# A nanobody against a bacterial thioredoxin-like fold

A surface that mixes hydrophobic side chains, positive charges and exposed backbone poses a compound problem: a binder must cover the nonpolar groups while leaving the polar ones with partners or water. Here that surface belonged to a bacterial thioredoxin-like fold domain-containing protein, and the binder was a nanobody. The structures were computer models, and all effects on binding were predicted from them, not measured.

Target: MEIKILGTGCSNCKKLEANTKEAVKELNVDAQIIKVEDIRDIMKYGVMRTPAIVINEKVKMFGKVCTVDEIKKYISDEK

Starting nanobody: QVQLVESGGGLVQAGDSLRLSCAASGRIDSTYYMAWFRQAPGKEREFVAAIDWGTGDTYYADSVRGRFTISKDNAKNTVNLRMNSLKSEDTAIYYCAAEALVRSRRTGERELVSYWGQGTQVTVSS

Predicted complex (target, then binder):
């Protein structure tokens, strides 16, 4: 499972990354968390704002820092 | 502020060509990428093509590579998508977008700036 954090390395991007790490730990899933900061890669997902979370190439949310519980739901939806 | 207006959509037959245009009002500078996306009924919006406004470098989704050509006209402040060898699978609403990462002078953080048009319908019948 690949989880991508789209963003510019800003404070909200770091917070989303931290919440994602916690969600992965709480679910005890085997997931790789990848930061995507290049506009050329970000723009292809068509998000309107950063930060964004992408799981297995599906955009789950953009423009906010998802809570740990929200991220756990997104991870569980990907099984 | 940038406003984008797409035009050139329509109903065509499989194998035909069509040219979409996207007119930008407002300032597009060399930091922007201009792009086309599309969304078919019941599907997620997907990337089609992009052009670096500064360098002219182009990028294509695999599904359209070799059939579609993105280009820009600096004088008219437009980006164009020439679509050749159209297939029924190309039926969608086509959206123009302008995106850049811009560094905030106050925070030093890069922020995504994005503008989107309202879309133009392309329908390919067989």
């Amino acid at each position: 499972m690949e989880i991508k954090i789209l963003g510019t390395g800003c404070s909200n991007c770091k917070k989303l990354e931290a919440n994602t790490k916690e969600a992965v730990k709480e679910l005890n899933v085997d997931a790789q968390i990848i930061k995507v900061e290049d506009i050329r890669d970000i723009m292809k997902y068509g998000v309107m704002r950063t930060p964004a979370i992408v799981i297995n190439e599906k955009v789950k949310m953009f423009g906010k820092v998802c809570t740990v519980d929200e991220i756990k739901k997104y991870i569980s939806d990907e099984k | 502020q940038v406003q984008l207006v797409e035009s050139g959509g329509g109903l065509v037959q499989a194998g035909d060509s069509l040219r979409l245009s996207c007119a930008a009002s407002g300032r597009i500078d060399s930091t922007y990428y201009m792009a086309w996306f599309r969304q078919a009924p019941g599907k997620e919006r997907e990337f089609v093509a992009a052009i670096d406004w500064g360098t002219g470098d182009t990028y294509y989704a695999d599904s359209v590579r070799g059939r579609f050509t993105i280009s820009k006209d600096n004088a008219k402040n437009t980006v164009n998508l020439r679509m050749n060898s159209l297939k029924s699978e190309d039926t969608a609403i086509y959206y123009c977008a302008a995106e850049a990462l811009v560094r905030s002078r106050r925070t030093g953080e890069r922020e995504l700036v994005s503008y989107w048009g309202q879309g133009t319908q392309v329908t390919v019948s067989s």

Residues are numbered sequentially along each chain, without an antibody numbering scheme. The target offered a helical face bearing I39, R40, I42, M43 and K44, a loop from G46 to T50, and a patch around T8, C10 and S11. All mutations were in the nanobody.

## The helical face and CDR3

The first candidate combined Y33D, E99S and R110S, and scored below the starting design. In CDR1, Y33 had lain against the target's I39, R40 and M43. In CDR3, E99 had grazed target M43 and V47, while R110 touched T8 and hydrogen-bonded to it through its backbone. The shorter replacements offered less packing surface, but no reliable pose emerged to show which mattered.

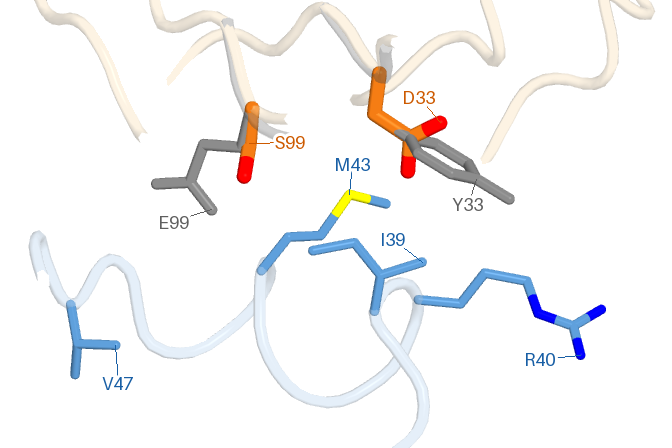
Y33D and E99S laid onto the earlier pose near target I39, R40, M43 and V47, with old side chains gray, new ones orange and target residues blue. In every panel, a dashed line is a polar contact in that particular model; the text goes by what most predictions agree on, which may be fewer bonds.

L101G alone lowered the predicted affinity. This CDR3 leucine had rested on the target's T8 and I39, and without it the model found no convincing arrangement. Glycine probably cost both nonpolar contact and loop rigidity.

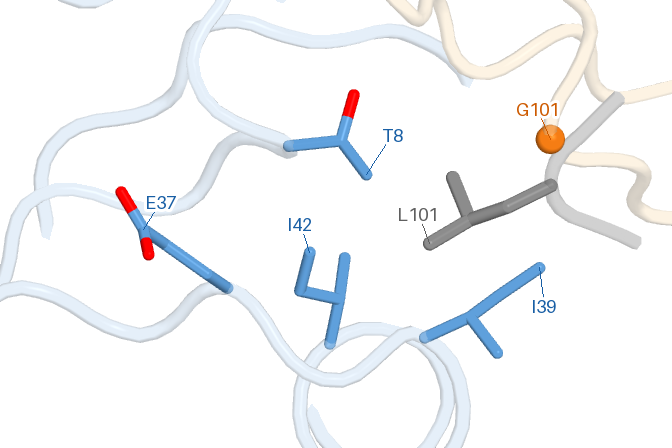
L101G beside target T8, E37, I39 and I42.

Together, E109R, L112Y and S114D in CDR3 were predicted to destabilize the complex. E109 had touched target C10 and hydrogen-bonded to the backbone of S11, L112 had met V47, R49 and T50, and S114 had brushed V47 and M48. Charge reversal, extra bulk or the new carboxylate could each have interfered; the pose was too uncertain to say.

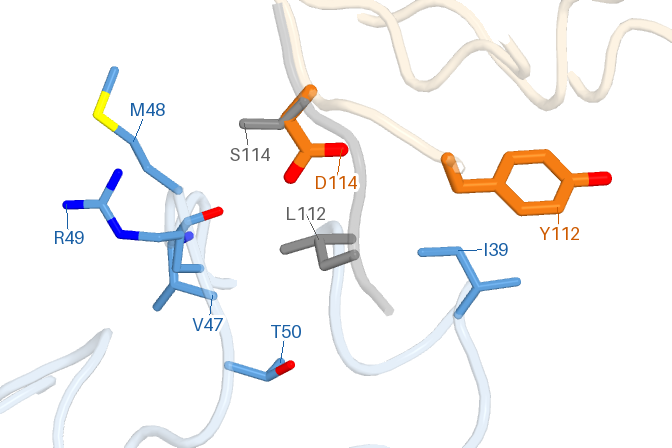
L112Y and S114D laid onto the earlier pose near target I39, V47, M48, R49 and T50.

For Y59F, E109H and E111R, the predicted effect was negative. Y59, in CDR2, had only skimmed target R40 and M43, and E111, in CDR3, had no lasting contact. Losing the E109 carboxylate beside target S11 was a plausible cause, although this candidate had no dependable pose either.

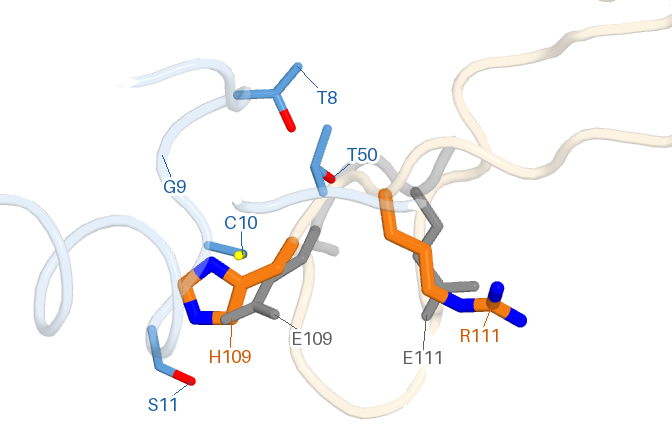
E109H and E111R near target T8, G9, C10, S11 and T50.

With Y33H and E99F, predicted affinity was far higher, and this became the best design so far. H33 kept target I39 and M43 but let go of R40. F99 lay against target M43 and G46, where the glutamate had made little contact; a flexible methionine and a glycine with no side chain can accommodate an aromatic ring well. L112 traded target V47 for I42 and gained a backbone hydrogen bond with T50, while E109 settled against S11 and L101 left T8. The credit belonged to the pair.

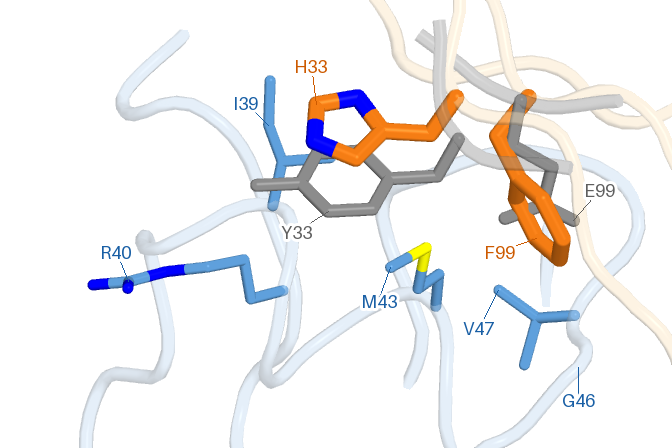
Y33H and E99F with target I39, R40, M43, G46 and V47.

The candidate carrying F99V and R106H scored below this new best. V99 touched target I39 and M43 but no longer G46, and E109 lost its packing on S11. Neither residue at CDR3 position 106 made steady contact, so the missing ring seemed the likelier cause.

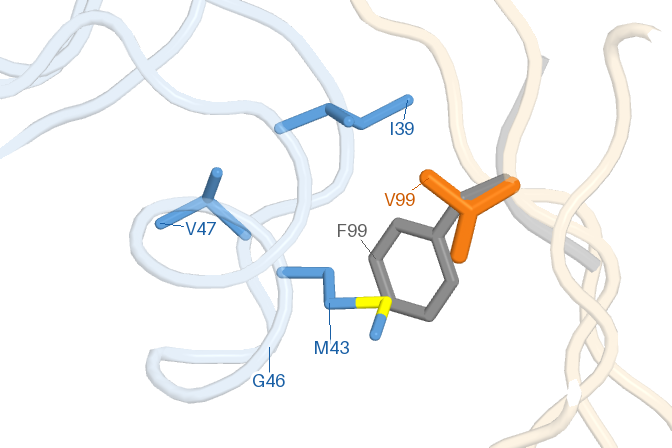
F99V near target I39, M43, G46 and V47.

## The loop from G46 to T50 and its neighbors

R106K with S114R was predicted to destabilize the complex greatly. R106 had no steady partner, but S114 had by now formed hydrogen bonds to the backbone of target V47 and M48. Arginine may have been too large for so close an approach, though no trustworthy pose was available to confirm it.

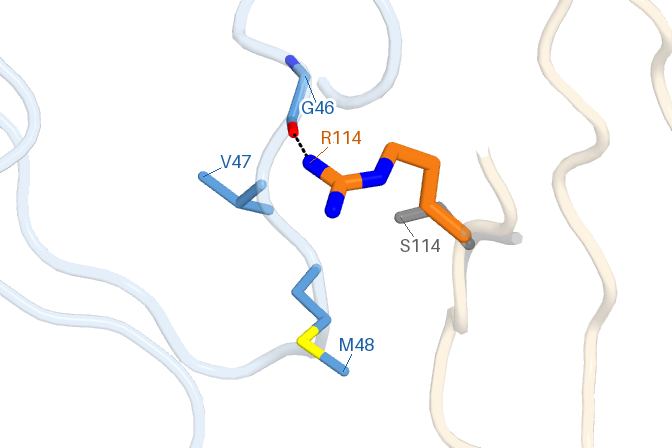
S114R beside target G46, V47 and M48.

Predicted affinity was also far lower with the CDR3 mutations R110K, L112F and V113A. K110 preserved the backbone hydrogen bond to target T8. F112 reached beyond I39 and I42 to M43, V47 and T50, yet lost leucine's hydrogen bonds with T50, while A113 only grazed the R49 that valine had covered. H33, F99 and E109 also shed contacts, suggesting that wider packing at 112 did not repay a disturbed fit.

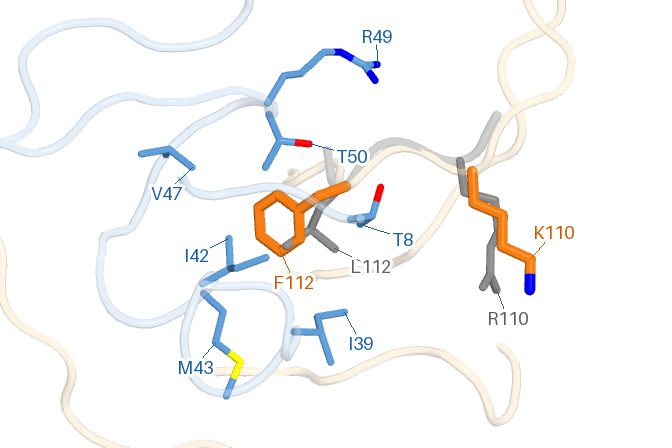
L112F and R110K among target T8, I39, I42, M43, V47, R49 and T50.

L112I, by itself, raised the predicted affinity and was carried forward. Isoleucine kept target I39, I42 and the hydrogen bonds with T50, and added packing on T8 and T50. E111 came to rest on target R49, although H33 and L101 withdrew from I39. Branching nearer the backbone apparently suited this space, and may have favored an extended conformation for backbone pairing.

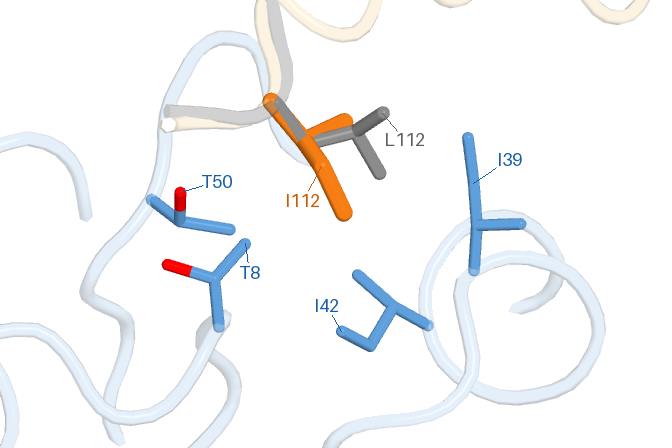
L112I with target T8, I39, I42 and T50.

## Around M43, R40 and R49

H33I left the predicted affinity essentially unchanged and was not kept. Histidine had touched only target M43, whereas isoleucine also reached I39 and R40, and the nanobody's F47 and Y59 closed onto M43. The contacts did not explain why this brought no gain.

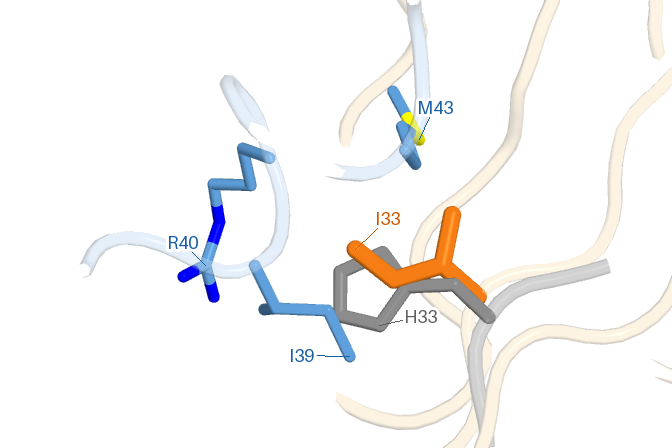
H33I against target I39, R40 and M43.

The predicted effect of F99D with L101S was strongly negative, and the pose became unreliable. L101 had only a glancing contact with target T8, but F99 had covered M43 and G46. A carboxylate there would probably give up water with no charged partner in return.

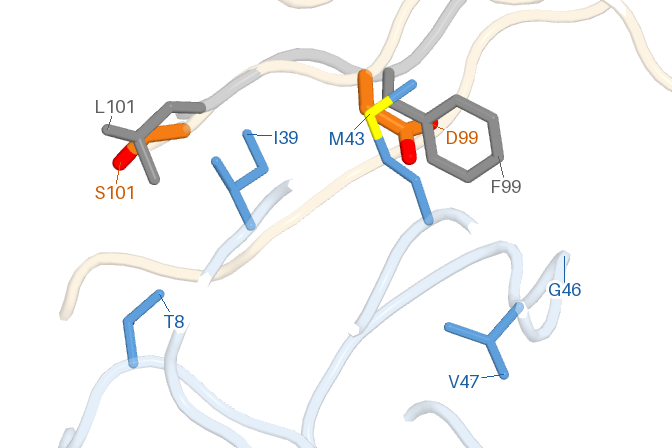
F99D and L101S near target T8, I39, M43, G46 and V47.

A candidate with F99G, V113T and S114G scored far below the best design so far. G99 scarcely met target I39 and M43, and T113 left R49. G114 retained the backbone pairing with target M48 but lacked serine's hydrogen bond to V47. E111 also lost its salt bridge with R49, and the nanobody's A50 left M43. New contacts from H33 and L101 evidently did not compensate.

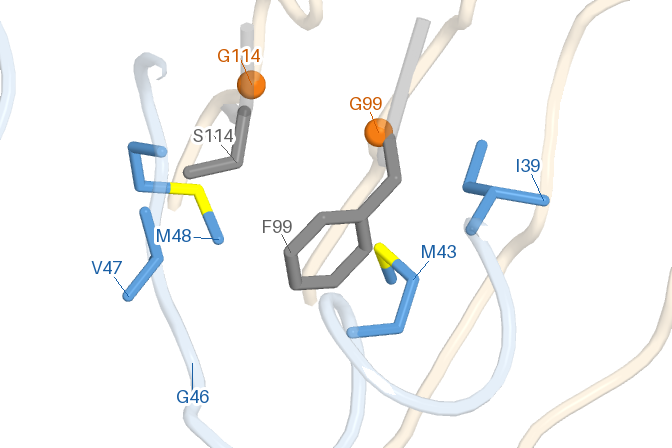
F99G and S114G near target I39, M43, G46, V47 and M48.

Y59F and V113P together gave a lower predicted affinity. F59 lay on target R40 as tyrosine had, and that arginine gained a hydrogen bond from H33 and a salt bridge with the nanobody's D57. However, P113 and E111 no longer packed on target R49, and I112 lost its hydrogen bonds with T50. Proline's constrained backbone may have distorted this stretch.

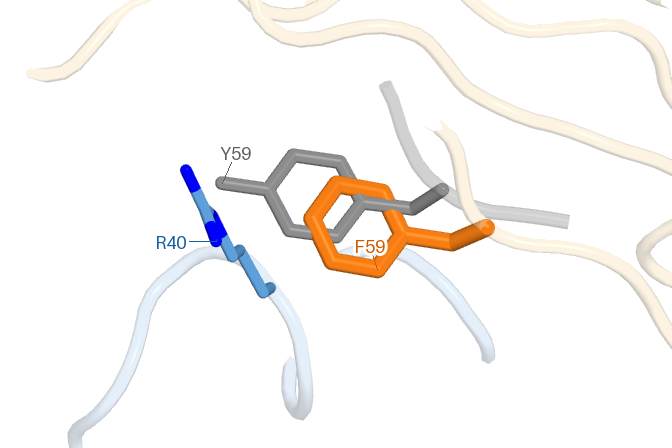
Y59F beside target R40.

The combination of H33I, Y59W and E111L was predicted to stabilize the complex and became the best design so far. I33 moved the contact from target M43 to I39 and R40, while framework residues F37 and F47 took up M43. W59 lay against target R40, which also paired with D57. L111 gave up the salt bridge but still rested on target R49. An indole can stack on arginine's guanidinium, and leucine can cover its aliphatic stem. Since H33I alone had been neutral, the gain presumably required at least one of the other mutations.

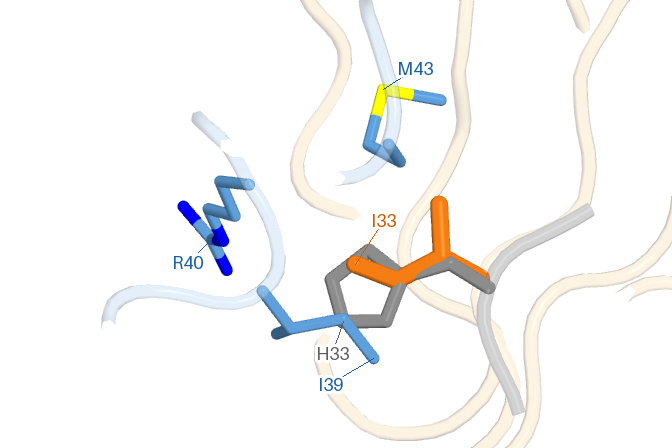
H33I beside target I39, R40 and M43.

I33F with L111Q had a large negative predicted effect. F33 added target M43 to I39 and R40, and W59 also reached M43, but the nanobody's F37 and F47 lost it. Q111 stayed on target R49 and hydrogen-bonded to the T50 backbone. The ring may have displaced better framework packing, or the amide may have been costly to bury.

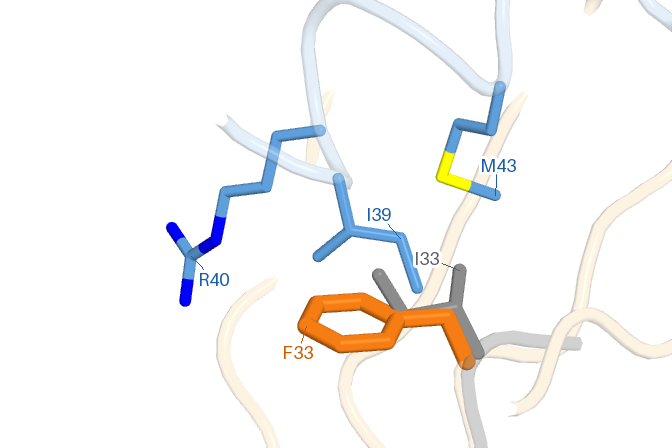
I33F against target I39, R40 and M43.

L111E, I112L and V113F jointly scored below the best design so far. E111 left target R49 and only brushed N12 and T50. L112 kept the hydrogen bonds with target T50 but lost T8, consistent with the earlier preference for isoleucine. F113 still covered R49. Elsewhere, I33 lost target R40, while W59 gained M43 and L101 gained I39.

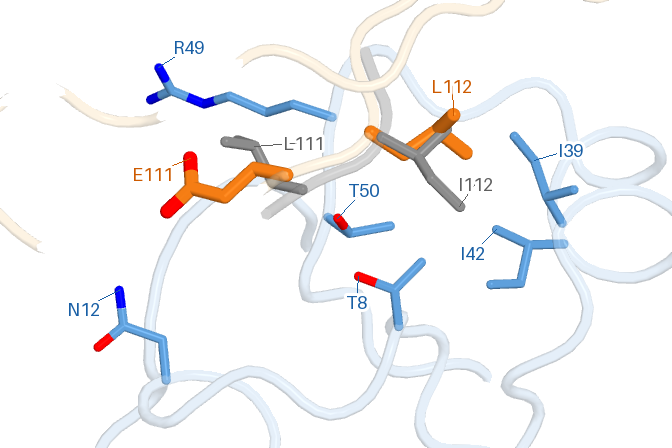
I112L and L111E near target T8, N12, I39, I42, R49 and T50.

## The patch at C10 and S11

The single mutation E109L was predicted to destabilize the complex. Glutamate had touched target C10 and S11 and hydrogen-bonded to both the backbone and side chain of S11. Leucine contacted C10 and N12 instead, and its nonpolar surface apparently could not replace those bonds.

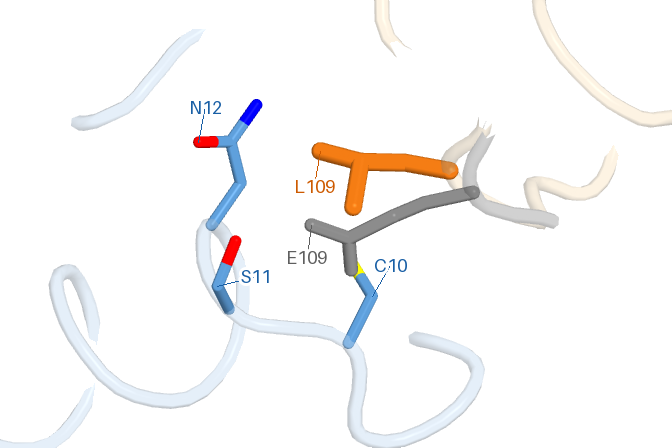
E109L near target C10, S11 and N12.

## The interface as a whole

The best design overall carried Y33I, Y59W, E99F, E111L and L112I. It scored far above the start, with a confidently modelled interface.

Final nanobody: QVQLVESGGGLVQAGDSLRLSCAASGRIDSTYIMAWFRQAPGKEREFVAAIDWGTGDTWYADSVRGRFTISKDNAKNTVNLRMNSLKSEDTAIYYCAAFALVRSRRTGERLIVSYWGQGTQVTVSS

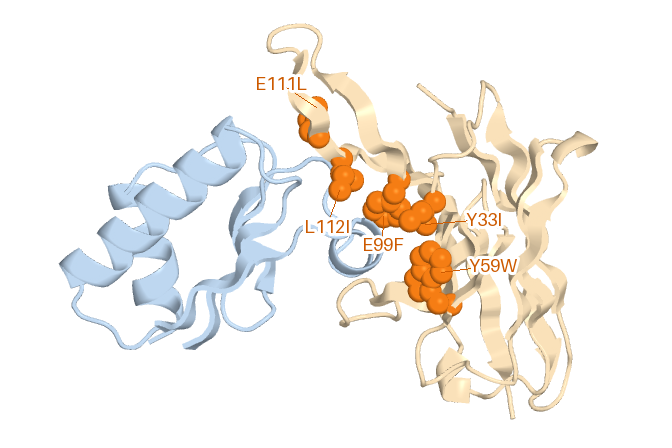
The final complex, with the target pale blue, the nanobody pale orange and side chains that differ from the start as orange spheres.

On the target's helical face, the predictions favored nonpolar cover: nanobody F99 over M43 and G46, supported by framework F37 and F47 on M43 and K44. Target R40 was met by W59 and by salt bridges from D52 and D57. Isoleucine at 33 served in that setting but offered no advantage alone.

Along the target's loop, they favored close backbone pairing, with I112 bonded to T50 while packing on T8, I39 and I42, and a small S114 bonded to V47 and M48. Aliphatic L111 and V113 covered target R49, and framework W116 lay on G46 and M48. At target S11, they preferred the hydrogen-bonding E109 to leucine.

The predictions disfavored glycine at nanobody position 101 and, within combined mutations, small or acidic residues at 99, aromatic ones at 112, proline at 113 and charged ones at 114. Extra contacts were a poor bargain when they came with the loss of the hydrogen bonds to the target's loop.